Client: A tyrosine sits among the acidic helices at this site on my target, a lipoprotein from Bacteroidota. The target sequence is: MNWKLLLLFVSLAAFVSCGGGPKGDAEKLCDCGKEIVKLLNDNAPKADIEAKSDECDKLYDEFKDKYKDDADKKKEFKDALDACSEELEKEFEAAEEKYDVANN

My starting nanobody, numbered sequentially rather than by an antibody scheme, is: QVQLVESGGGSVQAGGSLRLSCAASGTIISKIAMGWFRQAPGKEREGVAALNGYDGDAYYADSVKGRFTVSLDNAKNTVYLQMNSLKPEDTALYYCAARHFPWVVGVEPKDYRYWGQGTQVTVSA

Here is the predicted structure of the unmutated complex.
């Protein structure tokens, strides 16, 4: 097997698959949610937290629109988002509790 | 801390309607996901309906589709469950639940971190 041809196929498929897939997009949205958690943990002003939340909303709208006509990829996106968001919600809860103590 | 207060439960005859309300307070992030769950005696807690606080995207359990409607009043931070064509099988303690991650809508109890005390719904034959 020609290793140069194999590397070319793998590189092309990997770029297409990794660069825009439903799982990768879900991870990006979860990473955006982690940035909100970081702002909470850093005791950032509420306006900055809301601005980051609005930024994540725009990212969600983009991905929702991207998959609106492909039921299989839409399901894959939502399932991946469910998976990463479960642990993130625990982080949200802990960060919110800390934020409330610091600001009350 | 997010706090949830349910109201609107009661007794009604089969075929009747009830509207449950759940007011959320103590949110730092203004857009949260909220849902309704129920537990009948001797059964596991189950999801009924849930709503994305950002865009209003909603999920319904198959058993309530076409009969129940979830909605949100963002100005009051209040989620509603309009229950029509009620059946004795809908008898349960109904809970409101919430979580911070709003961009996916699901009805798995394990995904929700904040819970109300519940409001009883009783549907007689």
């Amino acid at each position: 097997m020609n290793w140069k041809l194999l590397l070319l196929f793998v590189s092309l498929a990997a770029f297409v698959s990794c660069g825009g897939g439903p799982k990768g997009d879900a991870e990006k949205l979860c990473d955006c949610g982690k940035e909100i958690v970081k702002l909470l943990n850093d005791n950032a002003p509420k306006a900055d937290i809301e601005a980051k939340s609005d930024e994540c909303d725009k990212l969600y709208d983009e991905f929702k629109d991207k998959y609106k006509d492909d039921a299989d990829k839409k399901k894959e996106f939502k399932d991946a988002l469910d998976a990463c968001s479960e642990e993130l919600e625990k982080e949200f809860e802990a960060a919110e509790e800390k934020y409330d103590v610091a600001n009350n | 801390q997010v706090q949830l207060v349910e109201s609107g439960g009661g007794s009604v005859q089969a075929g009747g309607s009830l509207r449950l309300s759940c007011a959320a307070s103590g949110t730092i992030i203004s857009k949260i996901a909220m849902g309704w769950f129920r537990q009948a005696p001797g059964k596991e807690r189950e999801g009924v309906a849930a709503l994305n606080g950002y865009d209003g995207d909603a999920y319904y359990a198959d058993s309530v589709k076409g009969r129940f409607t979830v909605s949100l009043d963002n100005a009051k931070n209040t989620v509603y469950l309009q229950m029509n064509s009620l059946k004795p099988e809908d008898t349960a303690l109904y809970y409101c639940a919430a979580r911070h991650f709003p961009w996916v809508v699901g009805v798995e109890p394990k995904d929700y971190r904040y819970w109300g005390q519940g409001t009883q719904v009783t549907v007689s034959a």

Consultant: Every structure and binding verdict here comes from computation, not measurement. At the start, the binder's CDR2 lies beside that tyrosine, target Y60, while K31 in CDR1 pairs with target D54 and D57. CDR3 sets F101 and W103 against hydrophobic side chains.

Client: Do D55->N, F101->W and R113->I make it a better binder?

Consultant: No, a worse one, by prediction. In CDR2, N55 gives up the aspartate's hydrogen bond to target Y60 and salt bridge to target K64. In CDR3, I113 loses a salt bridge to target E93. The larger W101 reaches target G33 and I36, but that apparently cannot offset the lost charge pairs.

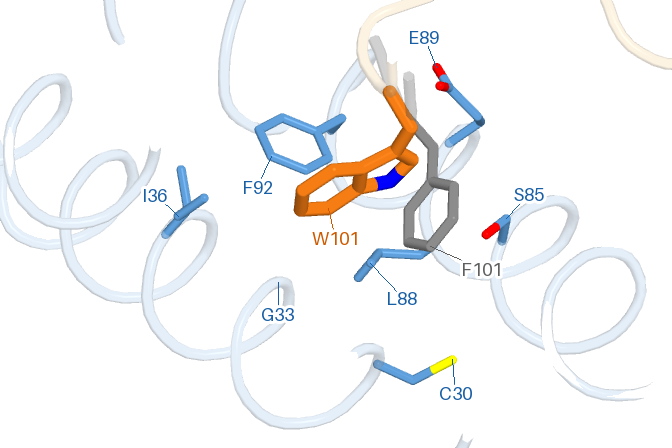
F101->W near target G33, I36, L88 and F92, with the old side chain gray, the new one orange and target residues blue. Only one of the repeated predictions is pictured each time, with dashes for its possible hydrogen bonds; the text counts only contacts that most of the models share.

Client: Is the variant with F101->L and D111->R going to bind worse?

Consultant: No, it is predicted to bind better, and it becomes the current lead. Binder D111 in CDR3 sits near the like charge of target E86, whereas arginine forms salt bridges with target D82 and E89 and hydrogen-bonds to target S85. Binder L101 still rests against target L88 and F92. The charge reversal plausibly suits this acidic patch, though neither substitution is tested alone.

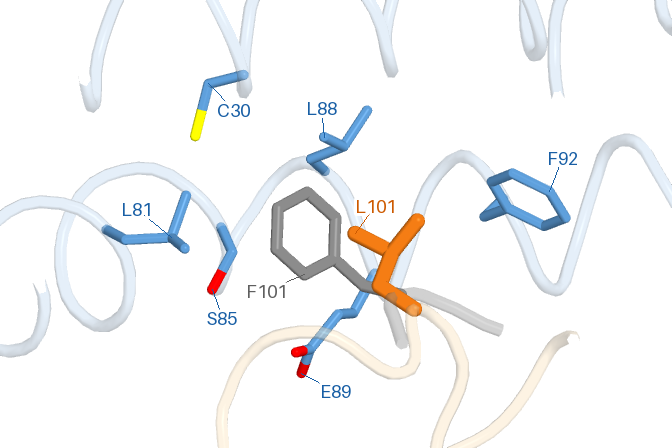
F101->L beside target L88, E89 and F92.

Client: Do Y54->N and R111->N weaken or strengthen the association?

Consultant: They weaken it greatly in the model. Binder N54 keeps a hydrogen bond to target D61 but lacks the ring that lies against target Y60. Neutral N111 only grazes target D82 and E89, the arginine's salt-bridge partners. Both losses may contribute.

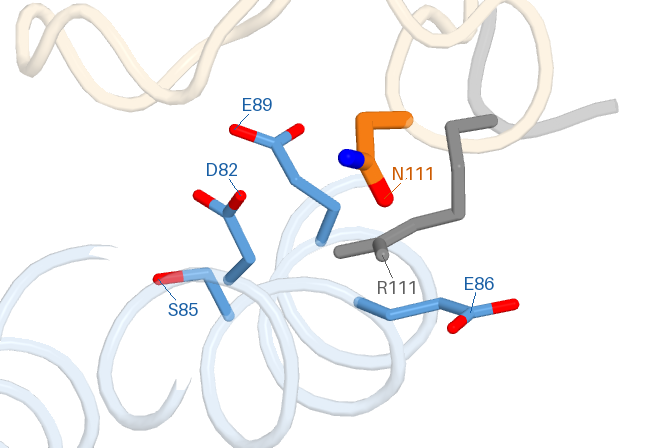
R111->N beside target D82, S85, E86 and E89.

Client: Do Y54->D and D55->Y improve the current lead?

Consultant: No, predicted binding is far worse. The binder's new D54 finds no steady partner, perhaps repelled by target D57 and D61. Binder Y55 leans on target D61 and K64 but forfeits the aspartate's salt bridge and its hydrogen bond to target Y60. The whole nanobody also shifts.

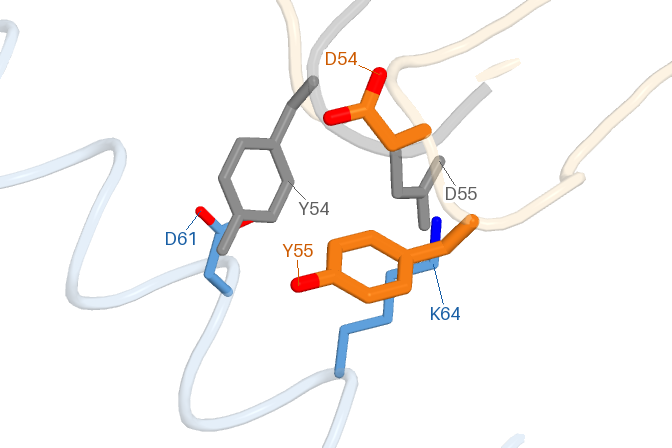
Y54->D and D55->Y near target D61 and K64, with the old binder laid onto the new pose.

Client: Will Y54->L, R113->F and Y114->W make it bind worse?

Consultant: Yes, worse, as computed. Binder L54 still touches target D57 and Y60 but cannot hydrogen-bond to target D61, and binder F113 loses the salt bridge to target E93. Although W114 in CDR3 gains contact with target E96, hydrophobic bulk seems a poor trade for polar bonds to these acids.

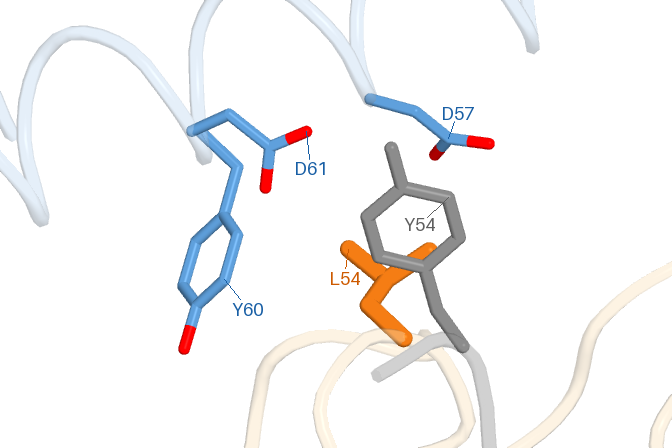
Y54->L beside target D57, Y60 and D61.

Client: Do the binder substitutions D57->A and R99->L weaken or strengthen binding?

Consultant: Neither, by prediction, so the current lead stays. A57 in CDR2 loses a salt bridge to target K78, and L99 in CDR3 trades bridges to target D82 and E89 for simple contact with E89. Neighboring binder H100 gains hydrogen bonds to that glutamate, which may compensate.

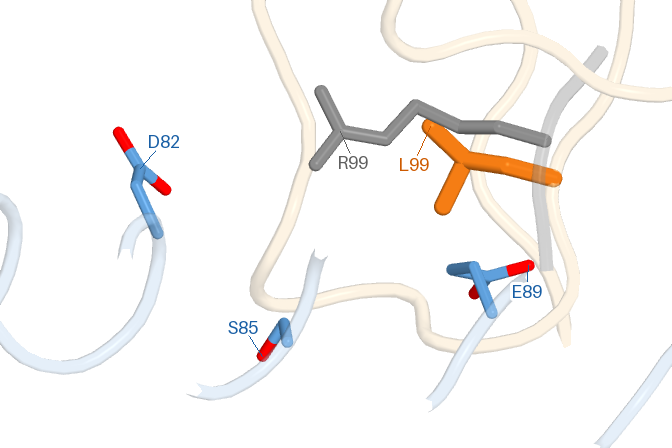
R99->L beside target D82, S85 and E89.

Client: Does D55->S alone make a better binder?

Consultant: No, a much worse one in the model. Serine merely brushes target K64, losing both that salt bridge and the hydrogen bond to target Y60. Binder N52 and Y54 also let go of Y60, suggesting that the carboxylate helps hold CDR2 around the target's tyrosine.

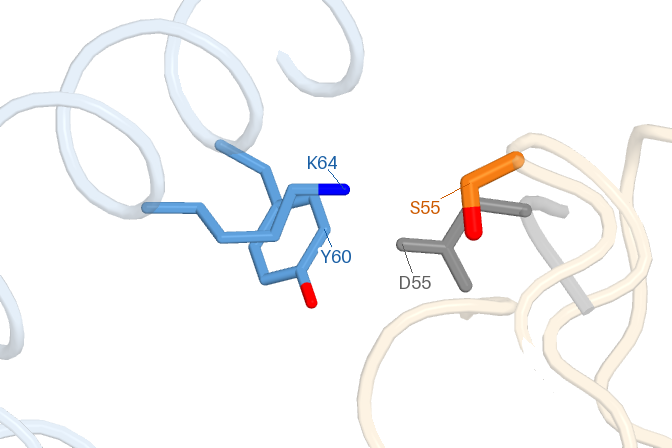
D55->S beside target Y60 and K64.

Client: Is the R99->A variant going to bind worse?

Consultant: No, better, by prediction, and it becomes the current lead. Alanine surrenders salt bridges to target D82 and E89, so its own contacts don't explain the gain. Binder H100 picks up hydrogen bonds to target E89, perhaps because the loop settles differently without the arginine. They also appear with L99, however, in a variant that brings no improvement but also carries D57->A.

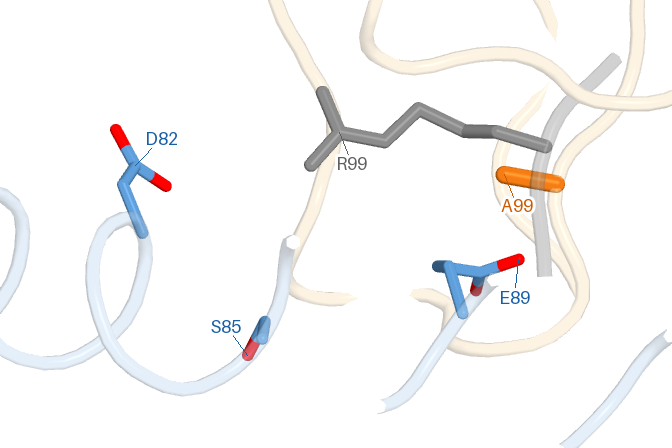
R99->A beside target D82, S85 and E89.

Client: Does R113->S weaken or strengthen the association?

Consultant: It weakens the modelled association. Arginine lies along target E89 and E93; serine still touches both and adds a hydrogen bond to E89. However, binder L101 loses its backbone hydrogen bond to target E89, as does binder W103 to target K78. Those losses, or removing positive charge beside two acids, may be responsible.

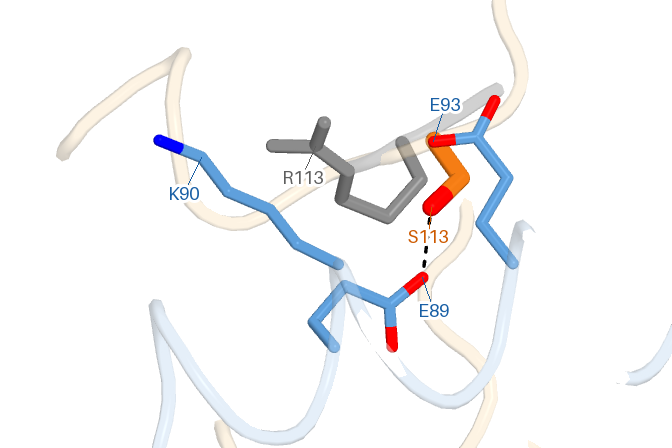
R113->S beside target E89, K90 and E93.

Client: Do K31->R, Y54->Q and R113->Y give a better binder?

Consultant: No, the prediction is far worse. Binder K31 hydrogen-bonds to target S53 and bridges to target D54 and D57, while arginine, despite its matching charge, only touches the latter. Binder Q54 loses target Y60 and D61, binder Y113 loses target E89, and the nanobody moves. The blame cannot be assigned to one substitution.

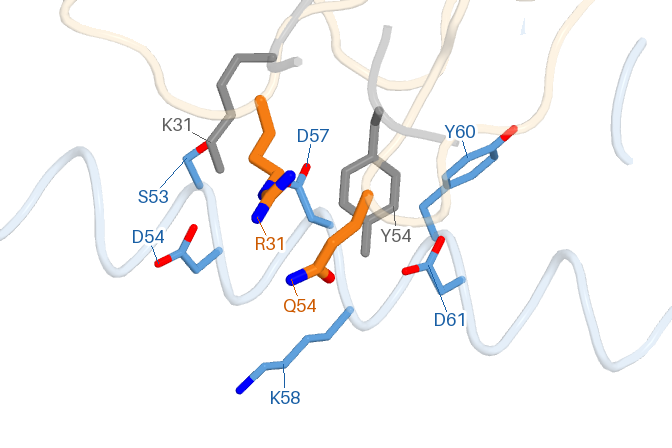
Y54->Q and K31->R near target S53, D54, D57, Y60 and D61.

Client: Will the variant with Y54->H, D57->E and L101->F bind worse?

Consultant: No, it is expected to bind better, and all three enter the current lead. Like tyrosine, binder H54 offers a ring to target Y60 and a hydrogen bond to target D61. Binder E57 keeps the salt bridge that the aspartate by now makes with target K64. The restored F101 retains target L88, E89 and F92 and also reaches target G33. Fuller packing may help, but the three share the credit.

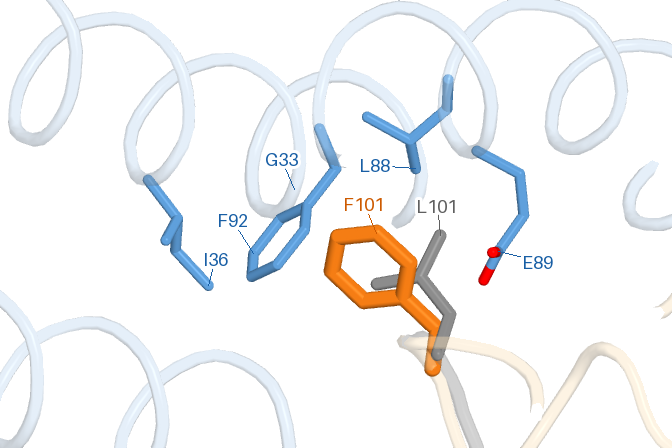
L101->F beside target G33, L88, E89 and F92.

Client: Does W103->M improve it?

Consultant: No, computed binding is far worse. The tryptophan nestles among target L29, C56, Y60 and L81 and hydrogen-bonds to target S85 and, through the backbone, K78. Methionine loses C56 and both bonds, and binder H54 and D55 disengage from target Y60. A flexible hydrophobic chain apparently cannot replace the broad indole.

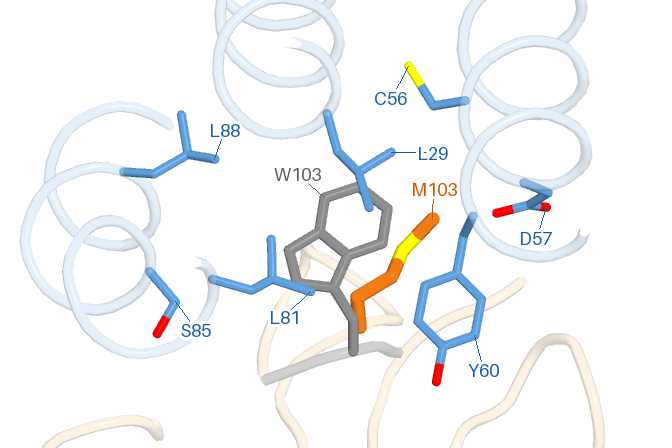
W103->M among target L29, C56, Y60, L81 and S85.

Client: Is N52->L going to bind worse?

Consultant: Yes, far worse, by prediction. This CDR2 asparagine hydrogen-bonds to target Y60, while leucine rests against target K64 instead. Binder H54 and D55 lose their Y60 contacts too, so the residues around that tyrosine seem to depend on one another.

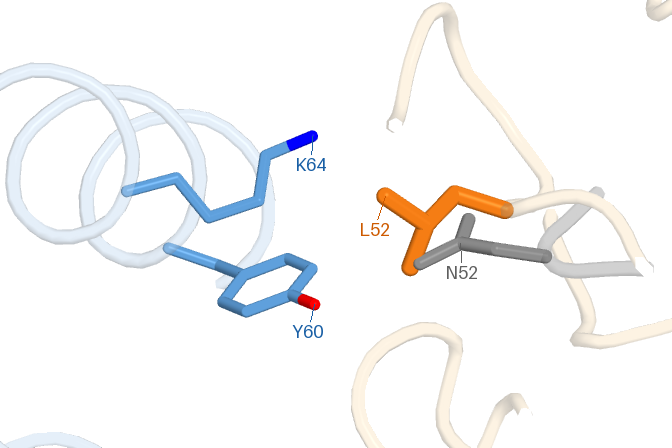
N52->L beside target Y60 and K64.

Client: Does R111->Y weaken or strengthen binding?

Consultant: It weakens it in the model. Tyrosine spreads over target D82, S85 and E86 and removes a positive charge near target K78, but it sacrifices the salt bridge to D82. On this acidic stretch, charge pairing appears to be worth more than added surface.

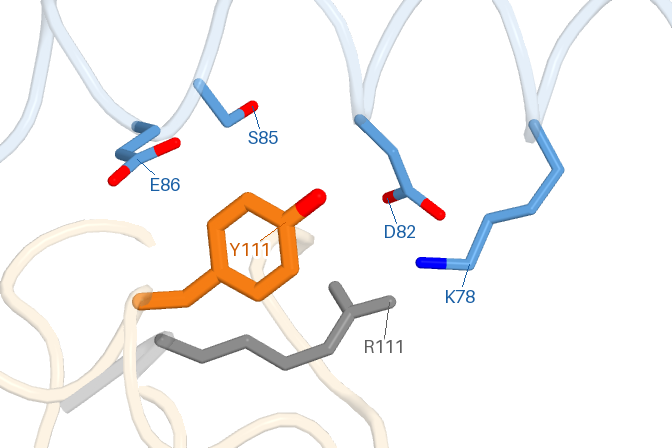
R111->Y beside target K78, D82, S85 and E86.

Client: Do E57->L and F101->T make a better binder?

Consultant: No, a far worse one, as predicted. Binder L57 loses the bridge to target K64 and finds nothing stable instead. Binder T101 keeps target L88 and F92 and adds a hydrogen bond to target E89, but no longer reaches target G33. The nanobody repositions, and its K31 loses bonds to target S53 and D54. Either substitution could drive this.

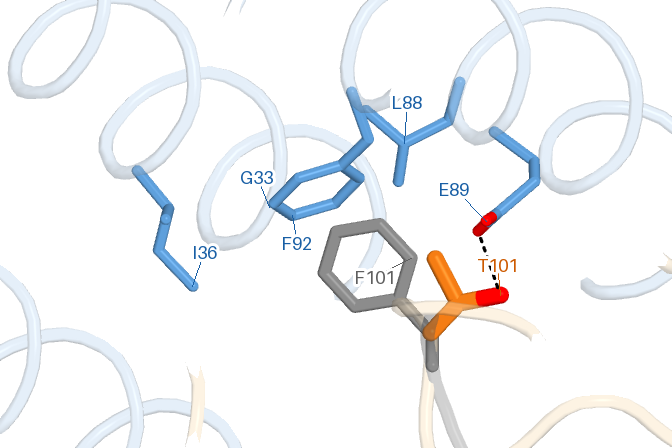
F101->T beside target G33, L88, E89 and F92.

Client: Will I28->T, F101->L and R113->S make it bind worse?

Consultant: Yes, worse, by prediction. Position 28 in CDR1 has no lasting target contact before or after. Binder L101 loses target G33 and E89, while binder S113 hydrogen-bonds to target E89 and E93. Binder W103 also loses its bonds to target K78 and S85. The result echoes R113->S alone, so leucine need not be the cause.

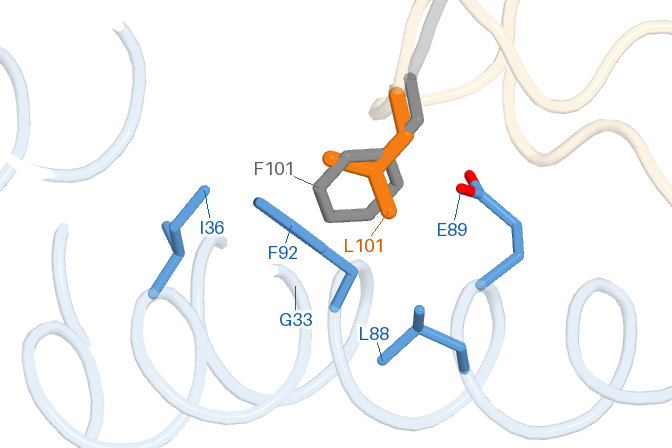
F101->L beside target G33, I36, L88 and F92.

Client: Do N52->L and F101->L together weaken or strengthen the association?

Consultant: They weaken it sharply in the model. Binder L52 again loses the hydrogen bond to target Y60, while binder L101 stays against target L88 and F92. The binding position changes, and binder K31 loses its hydrogen bond and both salt bridges. Since N52->L alone is so costly, it is the likelier cause.

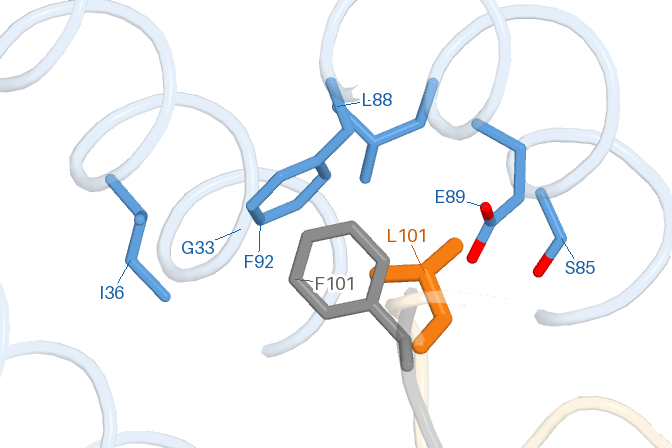
F101->L beside target S85, L88, E89 and F92.

Client: Does V104->G make it a better binder?

Consultant: No, it is predicted to be much worse. This CDR3 valine touches target E89, whereas glycine only skims target D82. Adjacent binder W103 loses its backbone hydrogen bond to target K78. Glycine may both remove packing and loosen the loop that presents the tryptophan.

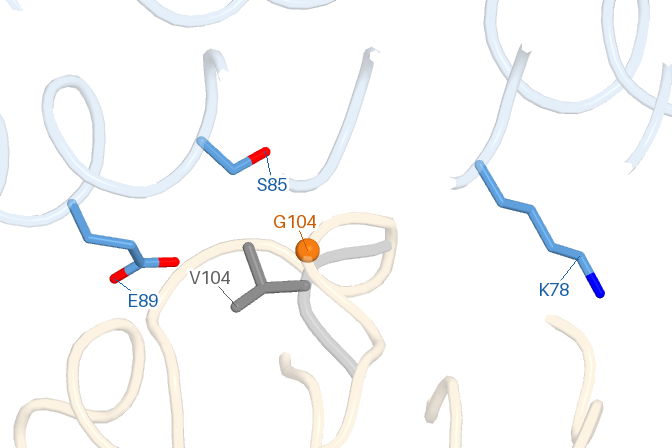
V104->G beside target K78, S85 and E89.

Client: Which design comes out best across the trials?

Consultant: The current lead, carrying Y54->H, D57->E, R99->A and D111->R, with F101 restored. It has a confidently modelled interface and is predicted to bind far better than the start. Its sequence is: QVQLVESGGGSVQAGGSLRLSCAASGTIISKIAMGWFRQAPGKEREGVAALNGHDGEAYYADSVKGRFTVSLDNAKNTVYLQMNSLKPEDTALYYCAAAHFPWVVGVEPKRYRYWGQGTQVTVSA

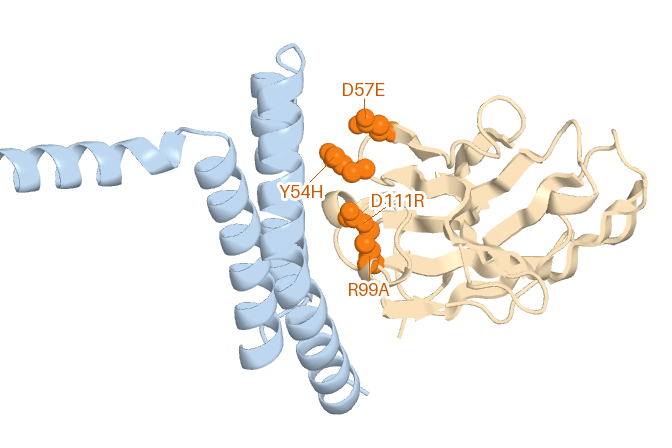
The whole final complex, with the target pale blue, the binder pale orange and side chains that differ from the start as orange spheres.

Client: So what does this target want from a binder?

Consultant: The predictions favor a hydrophobic center bordered by well-placed polar groups. In CDR3, that means tryptophan at 103 against target L29, C56, Y60 and L81, with valine beside it at 104. Position 101 suits phenylalanine or leucine against target L88 and F92.

Around target Y60, they favor binder N52 and D55 as hydrogen-bond partners, plus a ring at 54, histidine or tyrosine, that can also bond to target D61. Acids at binder 55 and 57 meet target K64, while binder K31, R111 and R113 face the target's acidic patches. The evidence for binder positions 31, 54, 57 and 101 comes only from combined substitutions.

The predictions argue against shrinking binder 103 or 104, disrupting the hydrogen bonds to target Y60, or neutralizing binder 111 or 113. Even so, this acidic target does not reward positive charge everywhere: at binder 99, they favor a small alanine over a salt-bridging arginine.